The target was a DUF7344 domain-containing protein from Natronococcus.

Target sequence: MGSENYTVSVSHRSDEILSSLSNTQRRRVMLYLQQEGPASKSEIAHQLITWKYDSHSDEISDKAVKRVKMNLHHKHLPELKDAGLVEYDRRSEMVLVRDLPELAELCLDHCESADLPS

Starting minibinder: SRLRGLSPEEKAAYRAETLARFAELRRRARAILKAQLGDAYQALEDRLGRLIESLIADMERFLEEN

Predicted complex (target, then binder):
């Protein structure tokens, strides 16, 4: 592959990484997976809801969880997968991070304090 | 919202510190992209800028809420 084709591929992938990580919810998904390891969509959705509300409780509504899970399934996880940031096993519904690109790692490291409650 | 009830001085310190982190992110991300792409990295400058702008908007919303 010539250097021109390599540059186009790297440029395209880098654009996908930056675009994907320009959304707070997608960054929170990545930070959660880095900290907790592989997780189901349901586990990710509950954590996102917990961060959105000031307190964790079993009283977080099923409707709110379902809405976040729908957004994860139709928008956020596809964008993260297309950017090469997660792997998603549709059968088991498990999401995981493997070899995280340096650019993505850098973005997440510098955003963690702003994205996550202490 | 973890930092409710911040004083004006605390908000100013948080903003300055956070903007410094975003400036460092931009500088280091640019260096990574230049190393990978050479002059072609310029095609990503606007995308990197939009990432930084989204982070600043999130910070401002946090400060407004607290």
């Amino acid at each position: 592959m010539g250097s021109e084709n390599y540059t186009v591929s790297v440029s395209h992938r880098s654009d996908e990484i930056l675009s994907s990580l320009s959304n707070t919810q997608r960054r929170r998904v990545m930070l959660y997976l880095q900290q907790e390891g592989p997780a189901s969509k349901s586990e990710i959705a509950h954590q996102l809801i917990t961060w959105k509300y000031d307190s964790h409780s079993d009283e977080i509504s099923d409707k709110a969880v379902k809405r976040v899970k729908m957004n994860l399934h139709h928008k956020h996880l596809p964008e993260l997968k297309d950017a090469g940031l997660v792997e998603y096993d549709r059968r088991s519904e498990m999401v995981l991070v493997r070899d995280l690109p340096e650019l993505a790692e850098l973005c997440l490291d510098h955003c963690e304090s702003a994205d996550l409650p202490s | 919202s973890r930092l409710r009830g911040l004083s004006p001085e605390e908000k100013a310190a948080y903003r300055a510190e956070t903007l410094a982190r975003f400036a460092e992110l931009r500088r280091r991300a640019r260096a990574i992209l230049k190393a990978q792409l050479g002059d072609a990295y310029q095609a990503l400058e606007d995308r990197l800028g939009r990432l930084i702008e989204s982070l600043i908007a999130d910070m401002e919303r946090f400060l407004e809420e607290n």

All structures here were modeled, and all binding outcomes are predictions rather than measurements.

## Step 1: I32Y+L48E+L55I

In the starting binder, Ile32 on helix 1 packed against target Glu102. On helix 2, Leu48 met target Leu18, and Leu55 met target Arg27 and Cys111. The predicted effect of mutating all three was strongly negative. No reliable binding pose emerged. Placing a charged glutamate against a leucine may have been costly, though the mutations were not separated.

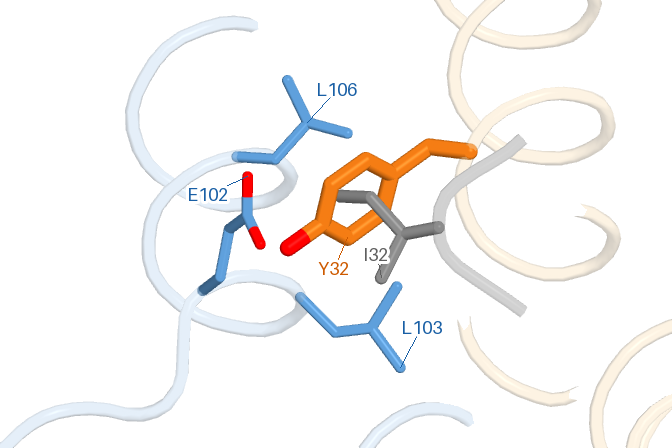
I32Y overlaid on the parent pose near target Glu102, Leu103 and Leu106, with the old side chain gray, the new one orange and target residues blue. In every panel, a dashed line is a polar contact in that particular model; the text goes by what most predictions agree on, which may be fewer bonds.

## Step 2: R47F+L51Q+S54T

These mutations all fell on helix 2. Binder Arg47 formed a salt bridge with target Asp15 and lay against Leu18 and Ser19. Binder Leu51 packed on target Ser22, whose backbone was hydrogen-bonded to binder Ser54. The calculation strongly disfavored the combination, and could not place it confidently. Phenylalanine offers an aspartate neither charge nor a hydrogen bond, which may have contributed.

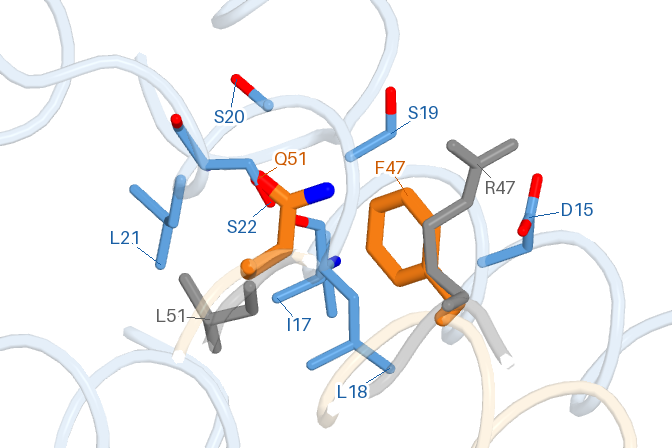
R47F and L51Q overlaid on the parent pose near target Asp15, Leu18, Ser19 and Ser22.

## Step 3: L37I

Leu37, on binder helix 1, rested against target Thr7, Val10 and Ser11. With isoleucine there, predicted affinity fell sharply. The pose became uncertain. Isoleucine is similarly hydrophobic but branches closer to the backbone, so shape probably mattered at this site.

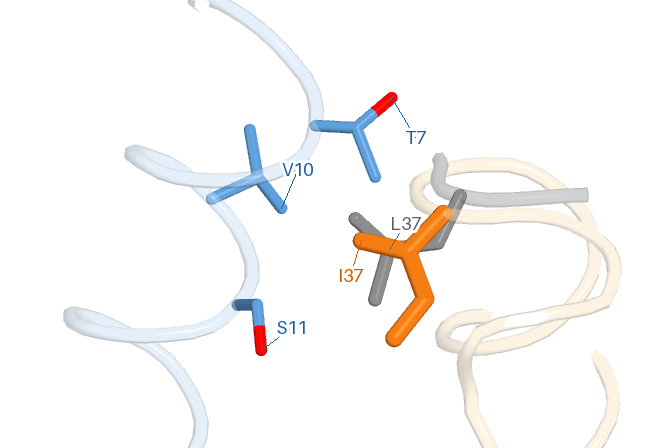
L37I beside target Thr7, Val10 and Ser11.

## Step 4: L44W+R47K+L55F

On binder helix 2, Leu44 packed against target Asp15, Arg47 paired with that aspartate, and Leu55 touched target Arg27 and Cys111. The predicted effect was negative.

Binder Trp44 hydrogen-bonded to target Ser11 and spread across Ser14, Asp15 and Leu18, while Phe55 kept the leucine's partners. Binder Lys47 retained the salt bridge but no longer packed on target Leu18 or Ser19, and binder Leu48 also lost Leu18. The new tryptophan contacts apparently did not make up for the disturbed packing.

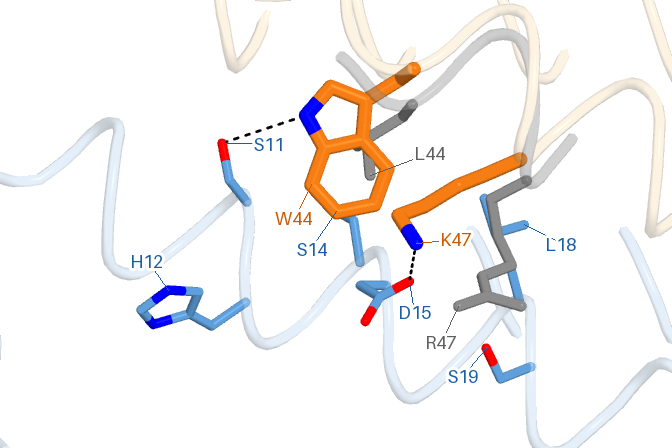
L44W and R47K near target Ser11, Ser14, Asp15, Leu18 and Ser19.

## Step 5: R2L+R21S+Q36Y

Binder Arg2, in a loop, only grazed target Ser118. On helix 1, Arg21 hydrogen-bonded to target Ser113, and Gln36 packed against target Val10. Predicted affinity dropped steeply. The model gave no dependable complex. Serine may have been too short to replace the arginine's hydrogen bond, or tyrosine too bulky beside the valine.

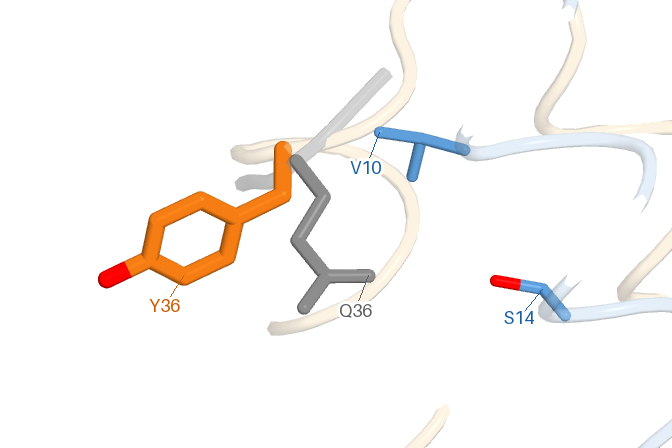
Q36Y overlaid on the parent pose near target Val10 and Ser14.

## Step 6: I32T

Binder Ile32, the helix 1 contact with target Glu102, became threonine. This mutation was heavily disfavored by the calculation. It left no trustworthy pose. Threonine is smaller and more polar, and probably suited the nearby target Leu103 and Leu106 less well.

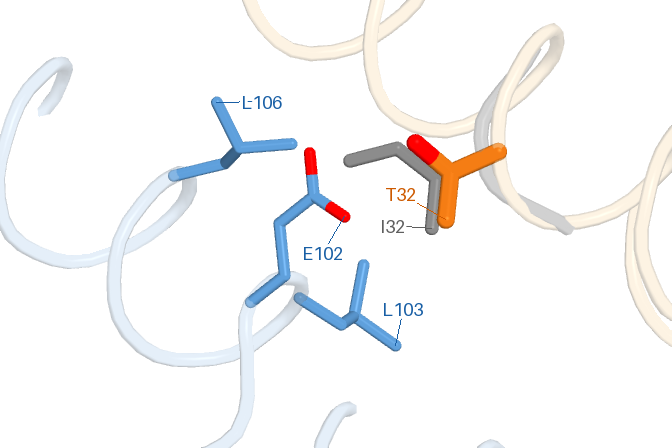
I32T near target Glu102, Leu103 and Leu106.

## Step 7: E24P

Glu24, within binder helix 1, packed against target His110. Proline in its place had a large negative predicted effect. No convincing binding mode was found. Proline lacks the backbone hydrogen that a helix needs, so it may have distorted the helix as well as changing the contact.

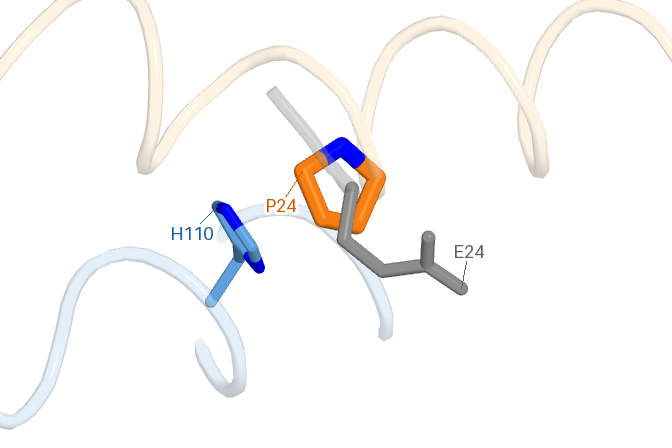
E24P beside target His110.

## Step 8: L33S

Leu33, on binder helix 1, made only slight contact with target Ser14, Leu18 and Leu103. Predicted affinity fell greatly with serine. The binder's placement was unresolved. Such light contacts hardly explain the result, but the leucine may have supported the binder's fold or shielded a hydrophobic patch from water.

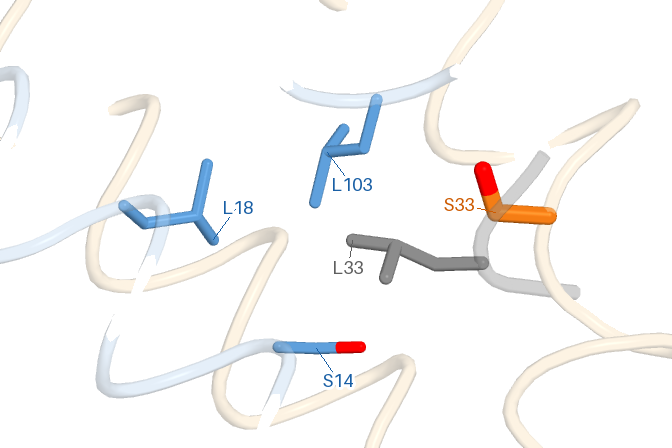
L33S overlaid on the parent pose near target Ser14, Leu18 and Leu103.

## Step 9: I32T+L37A+L55H

These mutations replaced binder Ile32 (against target Glu102), Leu37 (against target Thr7, Val10 and Ser11) and Leu55 (against target Arg27 and Cys111). The calculation disfavored them by a wide margin, yielding no reliable pose. I32T had done the same alone, so little could be learned about the other two.

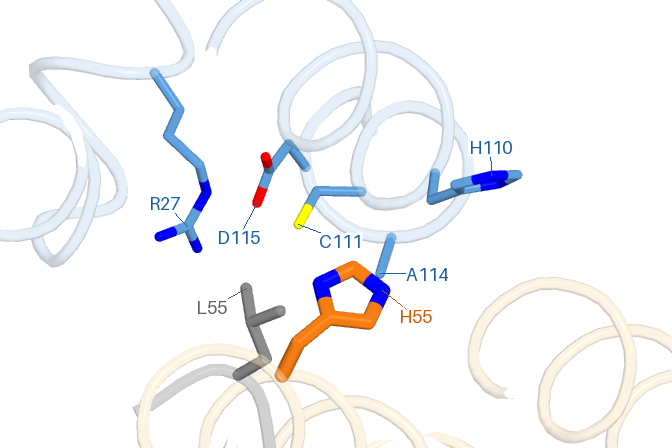
L55H near target Arg27, His110, Cys111, Ala114 and Asp115.

## Step 10: I32A+A40P+L48M

Binder Ile32 packed on target Glu102, while on helix 2 Ala40 brushed target Thr7 and Leu48 met target Leu18. The predicted effect was strongly negative, with no well-defined complex. Alanine removed hydrophobic bulk at position 32, a plausible cost given step 6, although the proline or methionine could also have contributed.

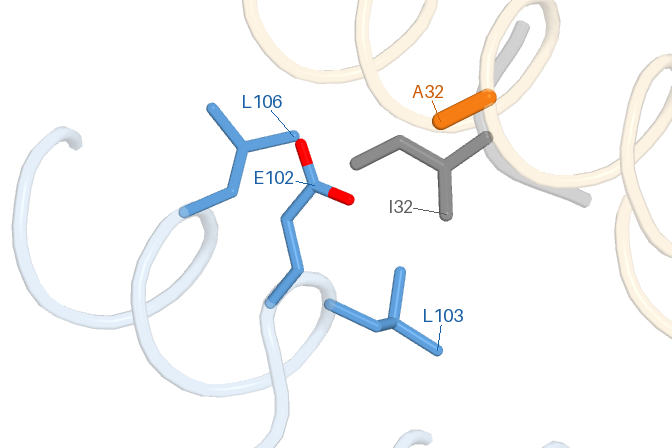
I32A overlaid on the parent pose near target Glu102, Leu103 and Leu106.

## Step 11: R21N+Q36G+S54H

Binder Arg21 hydrogen-bonded to target Ser113, Gln36 lay against target Val10, and Ser54 bonded to the backbone of target Ser22. Mutating them together lowered predicted affinity sharply. The pose was again uncertain. Asparagine has less reach, glycine tends to loosen helices, and histidine needs more room than serine, so any of them might have been responsible.

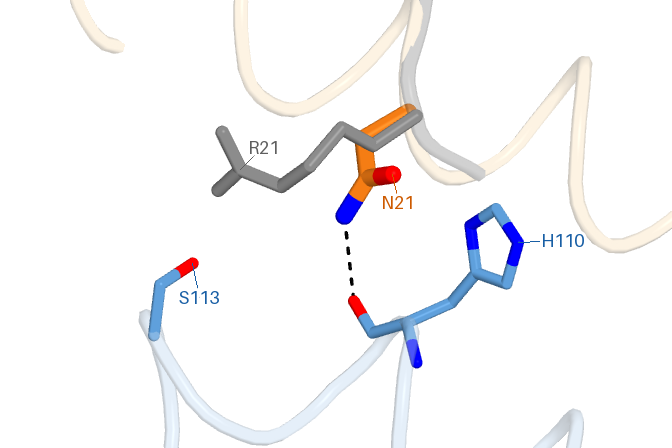
R21N near target His110 and Ser113.

## Step 12: D58E

Asp58, on binder helix 2, hydrogen-bonded to target Thr24 and formed a salt bridge with Arg27, despite the like charge of target Asp115 nearby. Glutamate was disfavored by the calculation.

Binder Glu58 only skimmed target Thr24 and made neither polar interaction, and binder Arg47 lost its packing on target Ser19. With the charge unchanged, the extra methylene probably carried the carboxylate out of position.

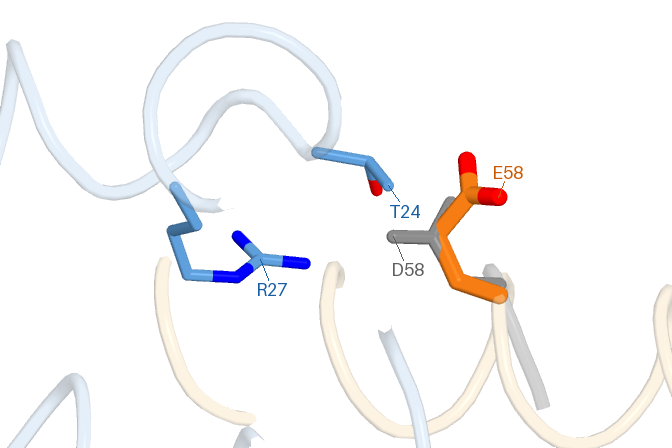
D58E beside target Thr24 and Arg27.

## Step 13: F22S+R28L+A43E

On binder helix 1, Phe22 lightly touched target His110, and Arg28 packed against target Leu106 and His110. Ala43, on helix 2, had no consistent target contact. Predicted affinity fell a long way, and the complex could not be modeled with confidence. Losing the aromatic ring or the long arginine may have weakened packing around the target histidine.

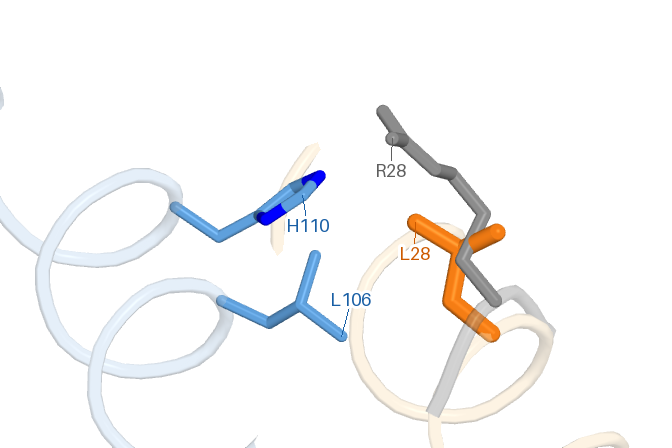
R28L near target Leu106 and His110.

## Step 14: R2M+L37A+L51A

Binder Arg2 grazed target Ser118, Leu37 covered target Thr7, Val10 and Ser11, and Leu51 lay against target Ser22. The combination had a strongly negative predicted effect. No dependable pose remained. Trimming an interface leucine on each helix likely left gaps, though neither change was tested alone.

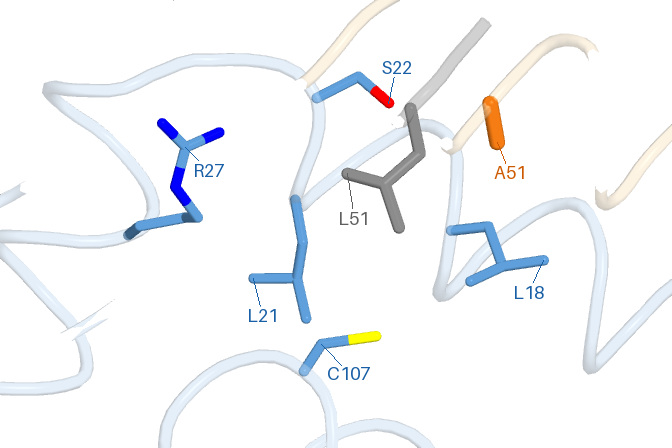
L51A near target Leu18, Leu21, Ser22, Arg27 and Cys107.

## Step 15: R2K+F22H+L33Y

Each binder residue replaced here made only marginal contact: Arg2 with target Ser118, Phe22 with target His110, and Leu33 with target Ser14, Leu18 and Leu103. The calculation strongly disfavored the variant and did not settle on a pose. Together with step 8, this suggested that position 33 might need leucine's size and nonpolar character, though the other mutations clouded that reading.

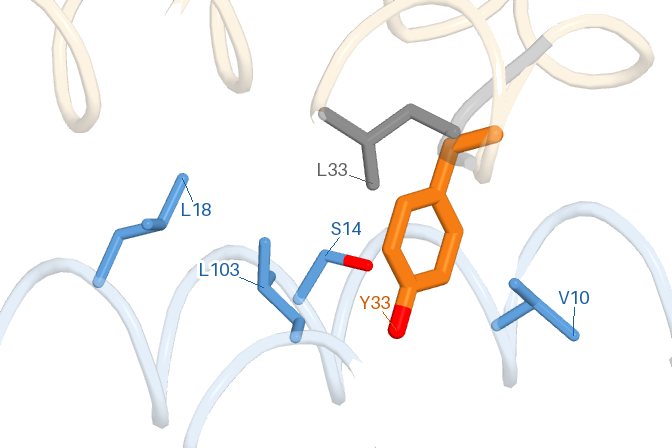
L33Y near target Val10, Ser14, Leu18 and Leu103.

## Step 16: R2M+Y14W+L55F

Binder Arg2 and Tyr14, the latter on helix 1, just reached target Ser118 and Ala114, respectively. Binder Leu55 packed on target Arg27 and Cys111. Predicted affinity fell steeply, and no credible pose was obtained. Phe55 had been accommodated in the step 4 complex, so it was not clearly to blame, and the contacts left the result unexplained.

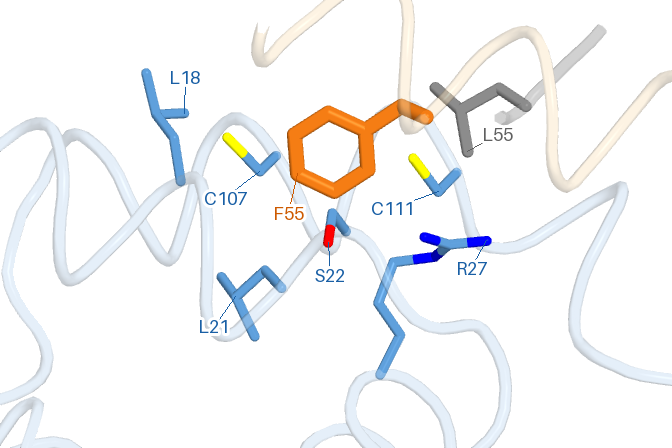
L55F near target Leu18, Leu21, Ser22, Arg27, Cys107 and Cys111.

## Step 17: R47Q

Binder Arg47, which formed a salt bridge with target Asp15 and packed on Leu18 and Ser19, became glutamine. The predicted effect was positive, and this variant became the parent sequence.

Binder Gln47 hydrogen-bonded to target Asp15 and kept the packing on Leu18 and Ser19 that lysine had lost in step 4. Binder Leu51 traded its packing on target Ser22 for a backbone hydrogen bond to that residue, and now packed against target Leu21 and Cys107. The gain may have come from this reseating of helix 2, and the salt bridge appeared dispensable.

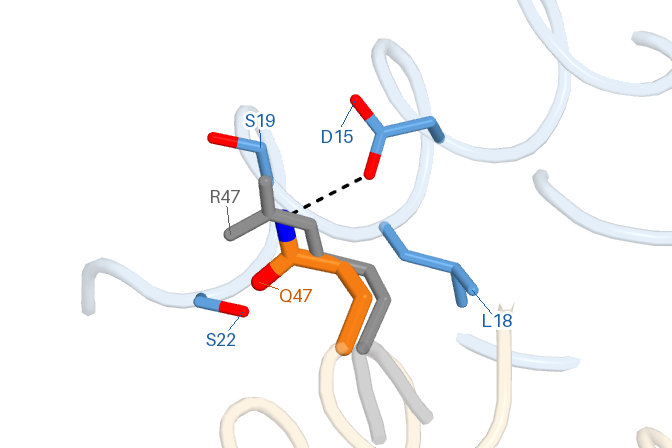
R47Q near target Asp15, Leu18, Ser19 and Ser22.

## Step 18: A40E+Q47R+F62W

On helix 2 of the new parent sequence, Ala40 brushed target Thr7, Gln47 hydrogen-bonded to target Asp15 and packed on Leu18 and Ser19, and Phe62 had no lasting target contact. Predicted affinity rose sharply, and all three mutations were carried forward.

Binder Glu40 packed against target Thr7, Arg47 restored the salt bridge with target Asp15, and Ile32 gained contact with target Leu106. Binder Trp62 still made no consistent contact, so any effect it had was probably indirect. The individual contributions were not separated, and step 17 cautioned against crediting the salt bridge alone.

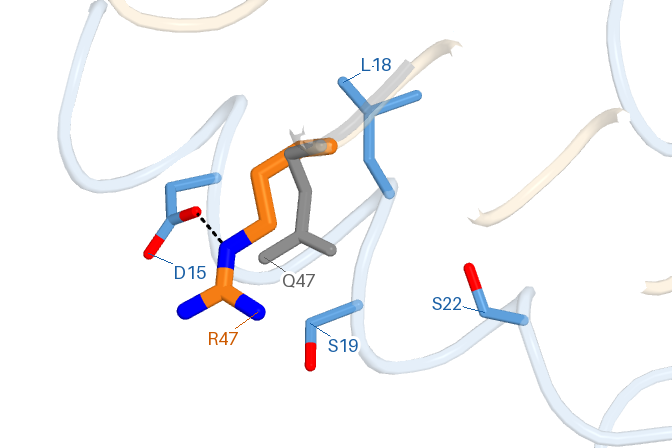
Q47R near target Asp15, Leu18, Ser19 and Ser22.

## Final design

The best design came from step 18: SRLRGLSPEEKAAYRAETLARFAELRRRARAILKAQLGDEYQALEDRLGRLIESLIADMERWLEEN

With Arg47 restored, it differed from the start only by A40E+F62W. Its predicted binding was far stronger than the start's, and its interface was modeled with confidence.

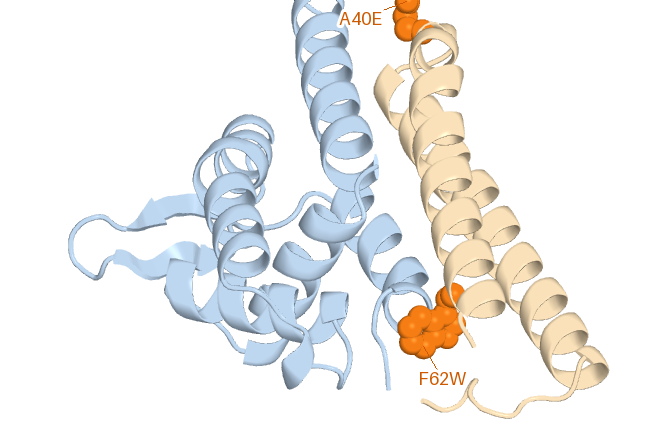
The final complex, with the target pale blue, the binder pale orange and side chains that differ from the start as orange spheres.

## What the predictions favor

The predictions favored two binder helices presenting closely fitted aliphatic side chains to a largely helical target surface. On helix 1, binder Leu25 covered target Leu106, Cys107 and His110, Ile32 met target Glu102, Leu103 and Leu106, and Leu37 met target Thr7, Val10 and Ser11. On helix 2, binder Leu48 met target Leu18, Leu51 met target Leu21 and Cys107, and Leu55 met target Arg27 and Cys111. Single mutations supported keeping Ile32, Leu33 and Leu37, whereas Leu25 was never varied.

Polar positions appeared to need the right reach. The favored design had binder Arg21 bonding to target His110 and Ser113, a small Ser54 bonding to target Ser22 and Arg27, and a short acidic Asp58 engaging target Thr24 and Arg27. At binder position 47, both arginine and glutamine could bond to target Asp15 while covering Leu18 and Ser19. Glu40 and Trp62 were favored as a pair.

The calculations argued against smaller polar residues at binder positions 32 and 33, proline at 24, and even conservative changes of shape or length such as L37I and D58E.